# Fitting a nanobody to a LytTR family protein

A histidine sits just past the end of a helix in the target, a LytTR family transcriptional regulator DNA-binding domain-containing protein from Cohnella. The helix before it carries positively charged side chains, and the tail after it is largely hydrophobic.

Target sequence: MWLSVTRDQEGRSGLLNVSIEDVLYLESDFEKWVRVHTREEHFYIAGTLIYWTNAFQAAGHAFQKVDRNIVVHEPKIKRLDPVFAMAYFDCEIDKHAKKITLAQKYYKELVRKAGQHELTIMIAAAT

Starting nanobody (VHH) sequence: QVQLQESGGGLVQAGGSLRLTCALSERDYEIVFLGWFRQPPGKEREFVASLNRKSGRTHYTDSVKGRFTISRDNAENTLYLQMNSLKTEDTAVYYCAAIAFSRDDPDDLYIYWGQGTQVTVSS

Predicted complex (target, then binder):
Amino acid sequence: MWLSVTRDQEGRSGLLNVSIEDVLYLESDFEKWVRVHTREEHFYIAGTLIYWTNAFQAAGHAFQKVDRNIVVHEPKIKRLDPVFAMAYFDCEIDKHAKKITLAQKYYKELVRKAGQHELTIMIAAAT
Amino acid sequence: QVQLQESGGGLVQAGGSLRLTCALSERDYEIVFLGWFRQPPGKEREFVASLNRKSGRTHYTDSVKGRFTISRDNAENTLYLQMNSLKTEDTAVYYCAAIAFSRDDPDDLYIYWGQGTQVTVSS
Repeated sequence: MWLSVTRDQEGRSGLLNVSIEDVLYLESDFEKWVRVHTREEHFYIAGTLIYWTNAFQAAGHAFQKVDRNIVVHEPKIKRLDPVFAMAYFDCEIDKHAKKITLAQKYYKELVRKAGQHELTIMIAAAT
Repeated sequence: QVQLQESGGGLVQAGGSLRLTCALSERDYEIVFLGWFRQPPGKEREFVASLNRKSGRTHYTDSVKGRFTISRDNAENTLYLQMNSLKTEDTAVYYCAAIAFSRDDPDDLYIYWGQGTQVTVSS
């Protein structure tokens, strides 16, 4: 399944397609546009985090709200830093690795899911 | 509360082996993950290995894969780190850690750390 995005907030770069399987997380600044993060870059879509969360969940994709402004593609989480409640999308991380902070409620849920084998997540502090 | 106590550190020559031991004592907590971390001189604490308490699944940082093994003995309530083919860059204070939920307040999640044990690898 494909998502039509732009490289800029105003759509002047034109439309391009990103696979939903490449989407790591969505981010908003509480304006009209949503930033779409992939491993190497980010893009923009119109609408709200609530709209896209509902649309992805209705289509069977495991997207979850993890903070007021962040919705994560939960199966893409590969590493959890338990000291700082941060999630990473690679088992090995460098200073360029994308990461998200987790609200305490979601952090606890994620740890519990990982402990119950609902998700395969490496528990490791960032270096 | 979870109590963790490391032992087995010391001075060893490169290429040698050490076995670290972490004695676990718990009351009123459910441990979900166990692990080893290390703090090299002048660096931040870094991940070494983890073990899922329920499944036994293990993960290792790349620099120790094939050389280090995390394991536990349920009968002795003990976590181990077997360290083989030691290198000078393995020199660090090693900490065992536990991630646990309180049984009295199941919404409370804690990370418990041991006091640390020094491992020094000389060339």

Each variant was made from, and compared with, the best design so far, called the parent sequence. All structures and binding effects were computed, and would need experiments to confirm them. Numbering is sequential along each chain and follows no antibody scheme.

## 1. Position 33

The first variant had glutamine in place of Phe33, a CDR1 residue whose ring lay against the target's Val111, Ala114, Gly115 and Ile123. In the model, this edit appeared to leave the nanobody far worse at binding. No reliable bound arrangement emerged, probably because a flexible, polar amide was a poor cover for this nonpolar patch.

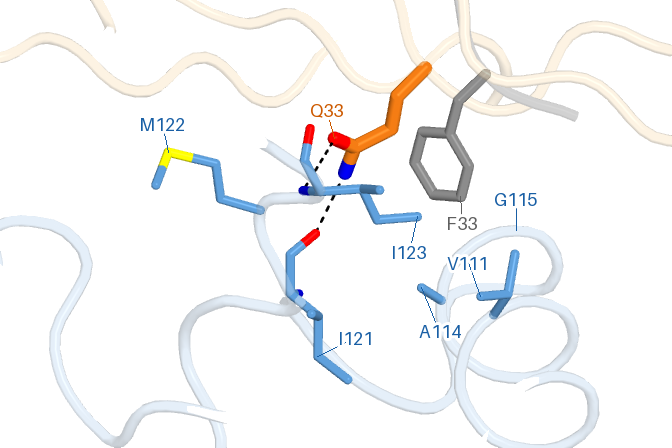
Glutamine (orange) in place of the binder's Phe33 (gray), with target residues including Val111, Ala114, Gly115 and Ile123 in blue. The close-ups each come from a single predicted structure, whose polar contacts are dashed; the text goes by what most predictions agree on, which may be fewer bonds.

## 2. Positions 33 and 101

This variant combined tyrosine in place of Phe33 with glutamate in place of Phe101. The first ring had covered the nonpolar patch, and the second, in CDR3, had rested on the target's Lys108, Val111 and Arg112. The pair seemed to hurt predicted binding badly, leaving the nanobody's placement uncertain. Burying a hydroxyl or losing a hydrophobic ring could each have been responsible.

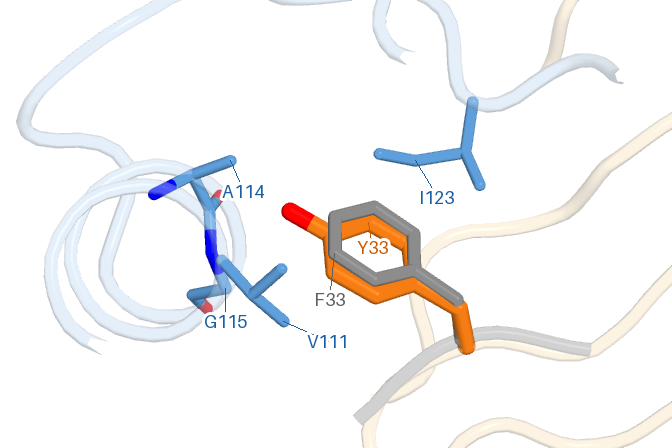
Tyrosine in place of Phe33, overlaid on the parent's pose beside target Val111, Ala114, Gly115 and Ile123.

## 3. Position 101

Glutamine in place of Phe101 removed the ring from the target's Lys108, Val111 and Arg112 without adding a charge. After this edit, the binder showed a large loss in predicted affinity and had no well-defined position. Lysine and arginine have long hydrocarbon stems, which, together with the valine, probably suited a ring better than an amide.

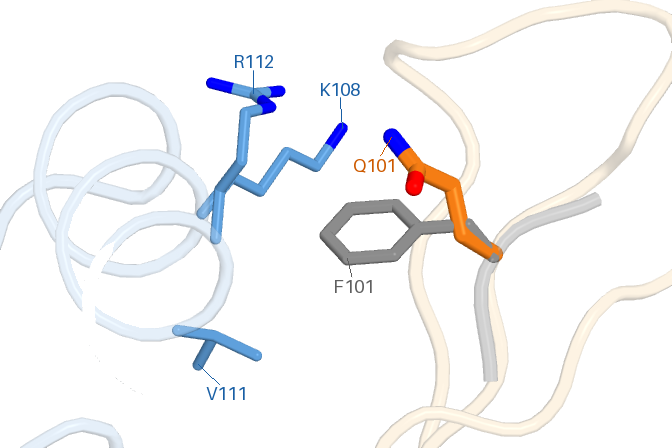
Glutamine in place of Phe101, with target Lys108, Val111 and Arg112.

## 4. Positions 57 and 106

The edits were tyrosine in place of Arg57 in CDR2 and glutamine in place of Pro106 in CDR3. The arginine had touched and hydrogen-bonded to the target's Thr120, while the proline's backbone had bonded to its Arg112. Against the parent sequence, the variant was predicted to be a better binder, and both edits were kept.

Tyr57 lay against the target's His117, whereas Gln106 only grazed its Arg112. Both hydrogen bonds disappeared, as did a contact between binder Phe47 and target Ile123. Contact between the tyrosine and histidine rings may have outweighed these losses, although neither edit was tested alone.

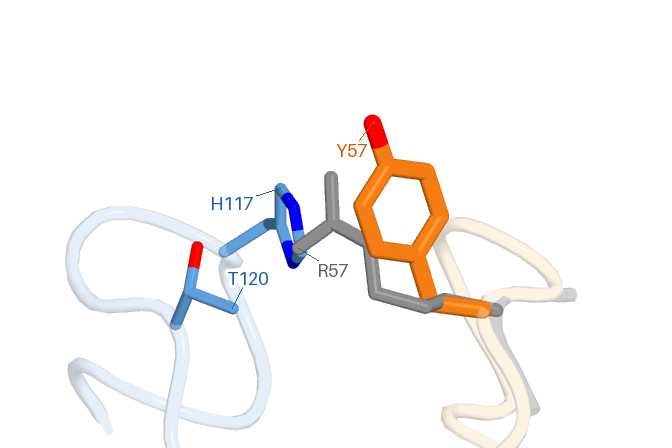
Tyrosine in place of Arg57, with target His117 and Thr120.

## 5. Positions 57 and 111

Arginine in place of Tyr57 accompanied valine in place of the binder's Ile111, in CDR3. The tyrosine had touched target His117, and the isoleucine target Pro82 and Val83. Relative to the parent sequence, the edits greatly weakened the modelled association, and no dependable complex was found. Either the missing ring or the shorter hydrophobic side chain might have loosened the fit.

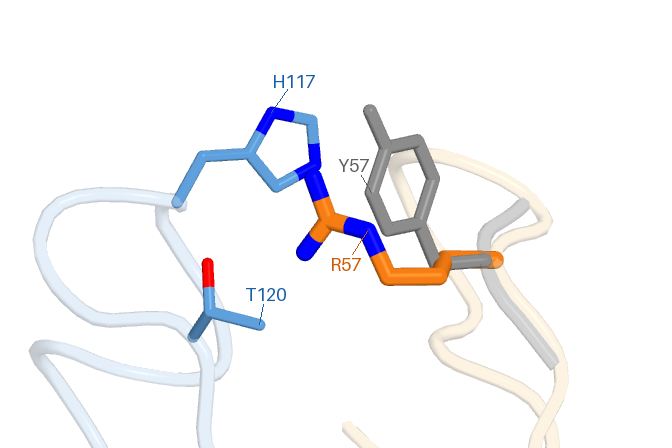
Arginine in place of Tyr57, with target His117 and Thr120.

## 6. Positions 54 and 55

CDR2 received valine in place of Lys54 and threonine in place of Ser55, which had contacted the target's Gln116 and His117, respectively. This binder was predicted to underperform the parent sequence. Thr55 still met the histidine, but Val54 lay against target Gly115 instead of Gln116, suggesting that valine lacked the reach of lysine.

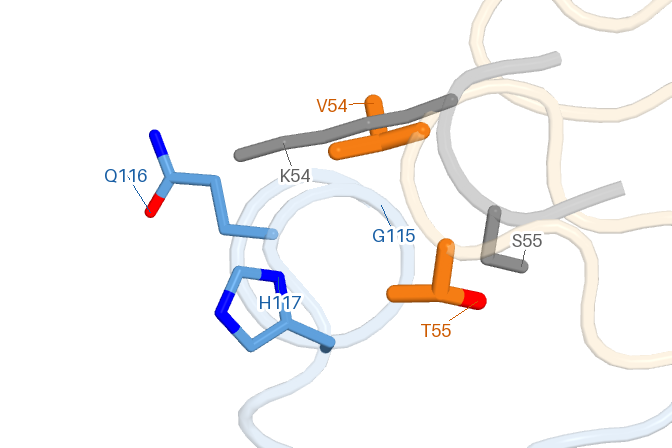
Valine in place of Lys54 and threonine in place of Ser55, with target Gly115, Gln116 and His117.

## 7. Position 55

Aspartate was tried in place of Ser55, which had rested against the target's His117. In the model, the edit appeared to leave the nanobody far better at binding, and it joined the parent sequence.

Asp55 kept the contact and added a hydrogen bond to the histidine, while the neighbouring Lys54 gained one to the backbone of target Gln116. A carboxylate is a good acceptor for a histidine NH, and this pairing may have steadied the loop at the end of the target helix.

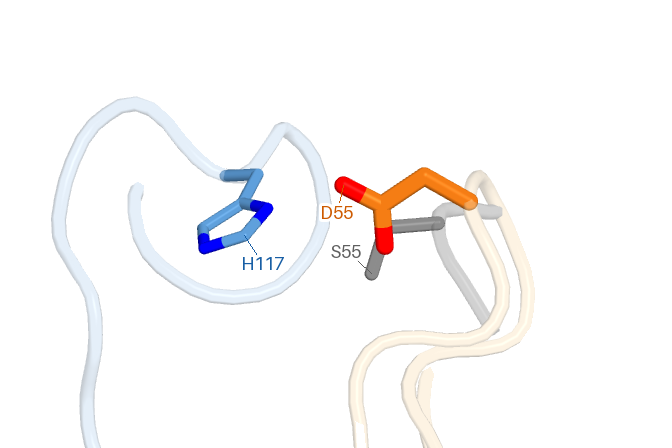
Aspartate in place of Ser55, with target His117.

## 8. Positions 99 and 111

CDR3 received leucine in place of Ile99 and methionine in place of Ile111. Both isoleucines had touched the target's Pro82, the first also reaching its Ile123 and the second its Val83. The edits seemed to help predicted binding, and both were carried forward.

Leu99 now met target Pro82 and Val111, and Met111 retained only the proline contact. Binder Val32 also reached target Val111, although binder Asp108 lost a salt bridge to target Lys108. A closer hydrophobic fit plausibly explained the gain, which could not be assigned to either edit.

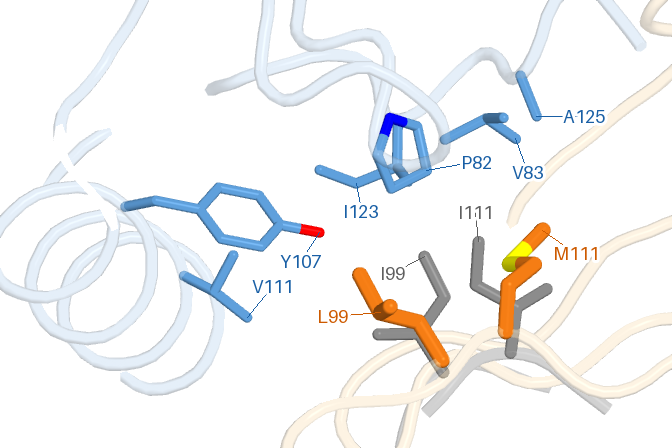
Leucine in place of Ile99 and methionine in place of Ile111, with target residues including Pro82, Val83, Val111 and Ile123.

## 9. Positions 57 and 99

This variant had arginine in place of Tyr57 and isoleucine in place of Leu99. The tyrosine had lain against target His117 and Thr120, and the leucine against target Pro82 and Val111. After these edits, computed affinity fell steeply, with no trustworthy binding geometry. Losing the ring was again a possible cause, as was restoring a side chain that branches close to the backbone.

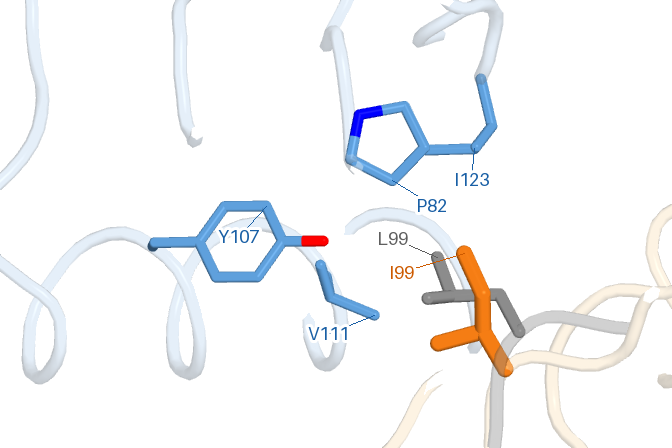
Isoleucine in place of Leu99, with target Pro82, Tyr107, Val111 and Ile123.

## 10. Positions 59 and 109

Lysine in place of His59 in CDR2 was paired with phenylalanine in place of Leu109 in CDR3. The histidine had touched target Met122, and the leucine had nestled among target Tyr107, Lys108 and Val111. Against the parent sequence, the variant was predicted to be a much poorer binder and could not be placed reliably. A charge beside methionine, or a ring crowding the helix, might have been unfavourable.

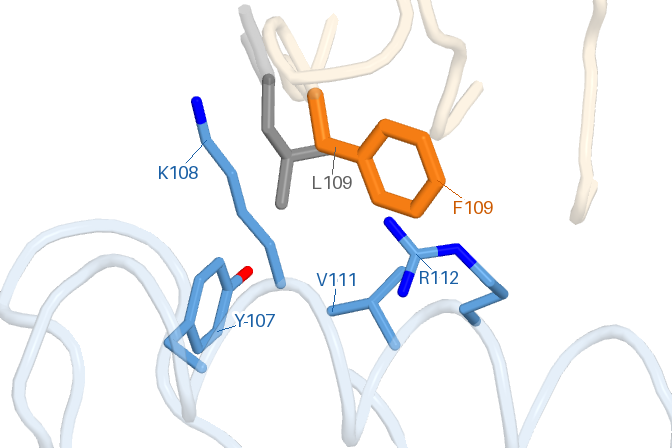
Phenylalanine in place of Leu109, with target Tyr107, Lys108, Val111 and Arg112.

## 11. Positions 30 and 108

The edits were aspartate in place of Glu30 in CDR1 and tryptophan in place of Asp108 in CDR3. The glutamate had formed a salt bridge with target Arg112, while Asp108 had only brushed target Lys108. Relative to the parent sequence, the pair sharply weakened the computed association. Neither new residue held a lasting target contact. The shorter acid perhaps could not reach the arginine, and the tryptophan removed a negative charge near the basic helix.

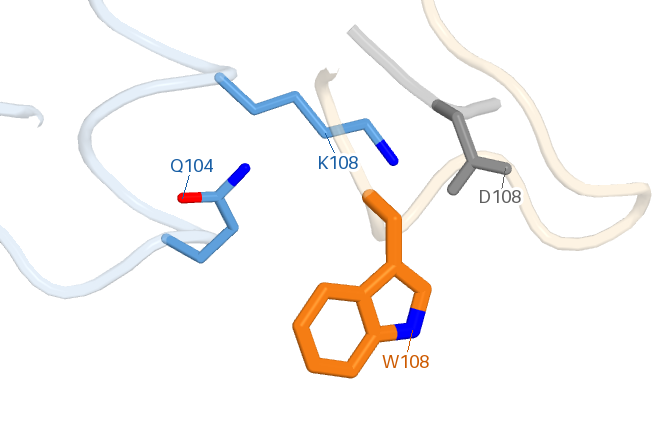
Tryptophan in place of Asp108, with target Gln104 and Lys108.

## 12. Positions 54 and 57

Valine in place of Lys54 was combined with arginine in place of Tyr57. The lysine had touched and hydrogen-bonded to target Gln116, and the tyrosine had covered target His117 and Thr120. This binder was expected to fall far short of the parent sequence.

The nanobody shifted, leaving Val54 against target Ala114 and Gly115 and Arg57 without a steady partner. Binder Phe33 lost those same two residues, and binder Phe47 exchanged target Met122 for Ala125. CDR2 therefore seemed to help position the wider interface.

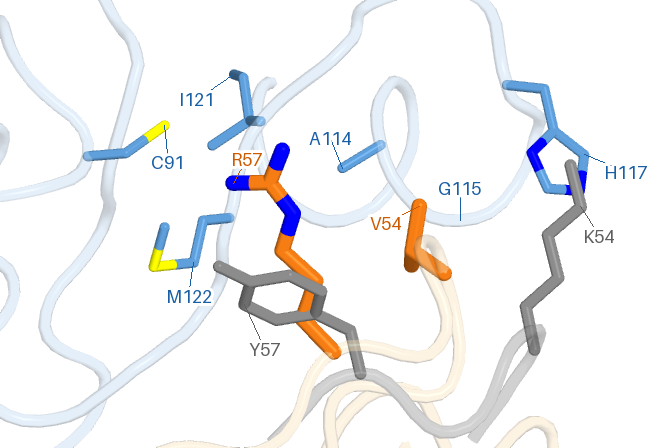
Valine in place of Lys54 and arginine in place of Tyr57, with the parent overlaid on the new pose near target Ala114, Gly115, His117 and Met122.

## 13. Position 54

Valine in place of Lys54, the partner of target Gln116, was then tried alone. In the model, it appeared to leave the nanobody far worse at binding.

Val54 touched target Gly115 and His117, while binder Phe33 and Asn52 lost their hold on that glycine. Binder Phe47 again traded target Met122 for Ala125, and binder Ser50 gained a hydrogen bond to the backbone of target Ile123. This edit alone thus sufficed for a large predicted loss, possibly because the long lysine had kept CDR2 aligned.

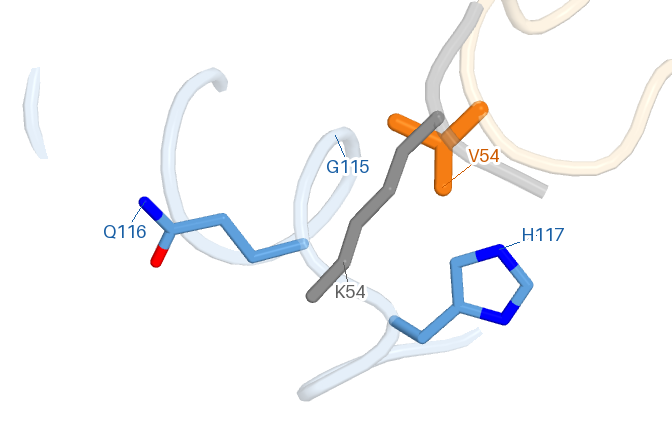
Valine in place of Lys54, with target Gly115, Gln116 and His117.

## 14. Position 108

This variant had tyrosine in place of Asp108, which had made only glancing contact with target Lys108. The edit seemed to hurt predicted binding severely, and no clear docking arrangement remained. So slight a contact did not explain the result, although longer-range charge attraction or CDR3 shape might have mattered.

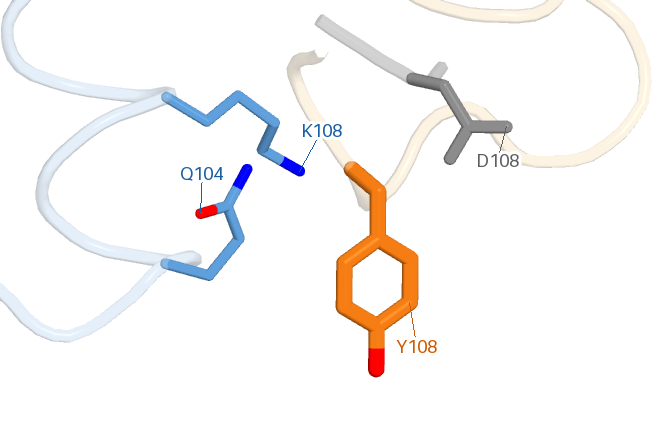
Tyrosine in place of Asp108, with target Gln104 and Lys108.

## 15. Positions 30 and 101

Asparagine in place of Glu30 accompanied leucine in place of Phe101. The glutamate had paired with target Arg112, and the ring had spanned target Lys108, Val111 and Arg112. After these edits, the binder showed a large loss in predicted affinity.

Asn30 found no consistent partner and Leu101 scarcely reached the arginine, although the backbone of binder Gln106 gained a hydrogen bond to target Lys108. Both edits may have loosened the hold on the arginine.

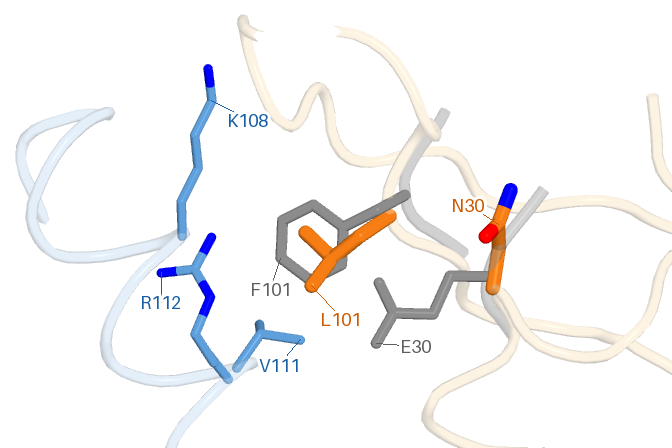
Leucine in place of Phe101 and asparagine in place of Glu30, with target Lys108, Val111 and Arg112.

## 16. Position 33

Serine was tried in place of Phe33, which in this parent sequence covered target Ala114, Gly115 and Ile123. The edit was predicted to leave a much poorer binder, with its position unresolved. Like glutamine earlier, serine probably offered too little nonpolar surface for this patch.

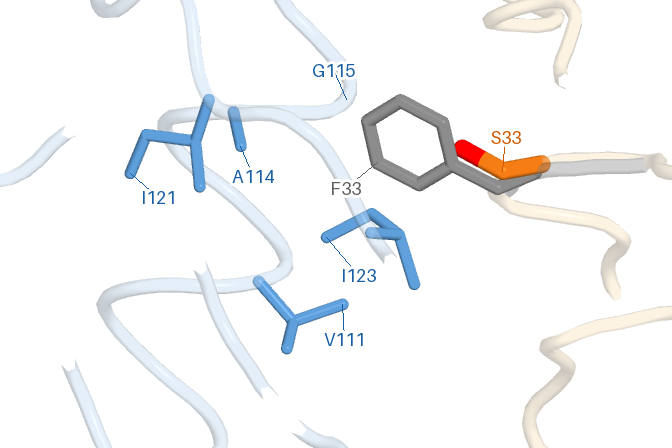
Serine in place of Phe33, overlaid on the parent's pose beside target Val111, Ala114, Gly115, Ile121 and Ile123.

## 17. Position 101

The sole edit was leucine in place of Phe101, whose ring had lain across target Lys108, Val111 and Arg112. Relative to the parent sequence, it greatly weakened the modelled association.

Leu101 merely skimmed the arginine, and binder Glu30 lost its salt bridge despite being unchanged. Binder Val32 reached target Gly115 and binder Asp108 paired with target Lys108, evidently without compensating. Hydrophobicity alone seemed insufficient here, and the broad ring may also have held the arginine in position for Glu30.

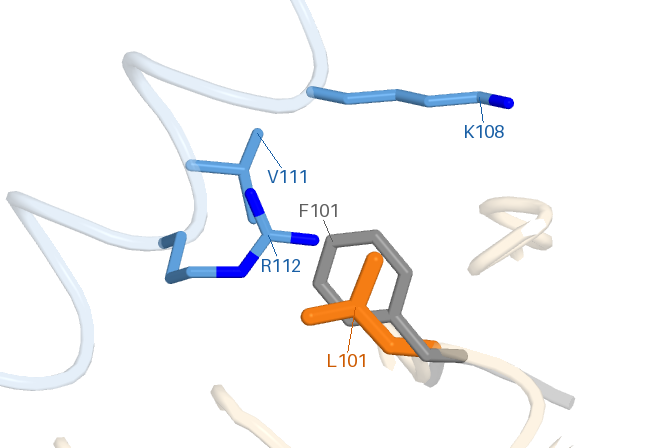
Leucine in place of Phe101, with target Lys108, Val111 and Arg112.

## The resulting design and what the target wants

The best design was variant 8, predicted to bind far better than the start, with a confidently modelled interface. It carried aspartate in place of Ser55, tyrosine in place of Arg57, leucine in place of Ile99, glutamine in place of Pro106 and methionine in place of Ile111.

Final sequence: QVQLQESGGGLVQAGGSLRLTCALSERDYEIVFLGWFRQPPGKEREFVASLNRKDGYTHYTDSVKGRFTISRDNAENTLYLQMNSLKTEDTAVYYCAALAFSRDDQDDLYMYWGQGTQVTVSS

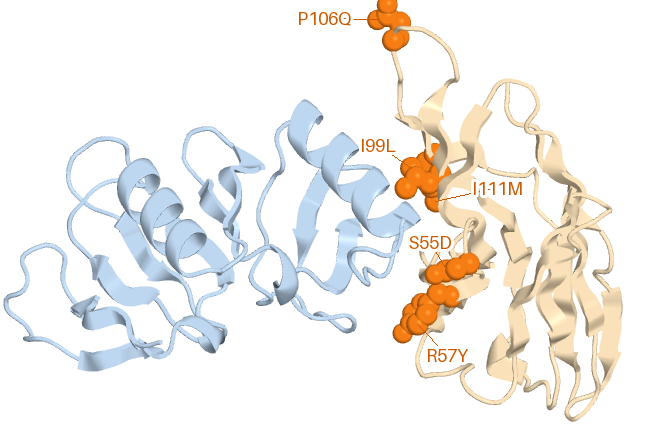
The final complex, with the target pale blue, the binder pale orange and side chains that differ from the start as orange spheres.

Along the target helix, the predictions favoured phenylalanine at binder positions 33 and 101, one covering the patch around target Ala114 and Gly115 and the other spanning target Lys108, Val111 and Arg112. They also favoured keeping binder Asp108 and, on the weaker evidence of paired edits, Glu30 and Leu109.

At the helix end, they favoured binder Lys54 reaching target Gln116 and binder Asp55 bonding to target His117, the only gain traced to a single edit. Paired edits supported tyrosine at binder position 57, beside that histidine, and leucine and methionine at 99 and 111, against target Pro82. The binder's framework aromatics Phe37, Phe47 and Trp113 covered the hydrophobic tail but were never varied.

The predictions argued against polar replacements for either CDR phenylalanine, leucine at 101, valine at 54 and large aromatics at 108. Every return to arginine at 57 also fared poorly, though always alongside another edit. Overall, they favoured broad nonpolar contact with the helix, acidic residues near its positive charges, and hydrogen bonds at its end.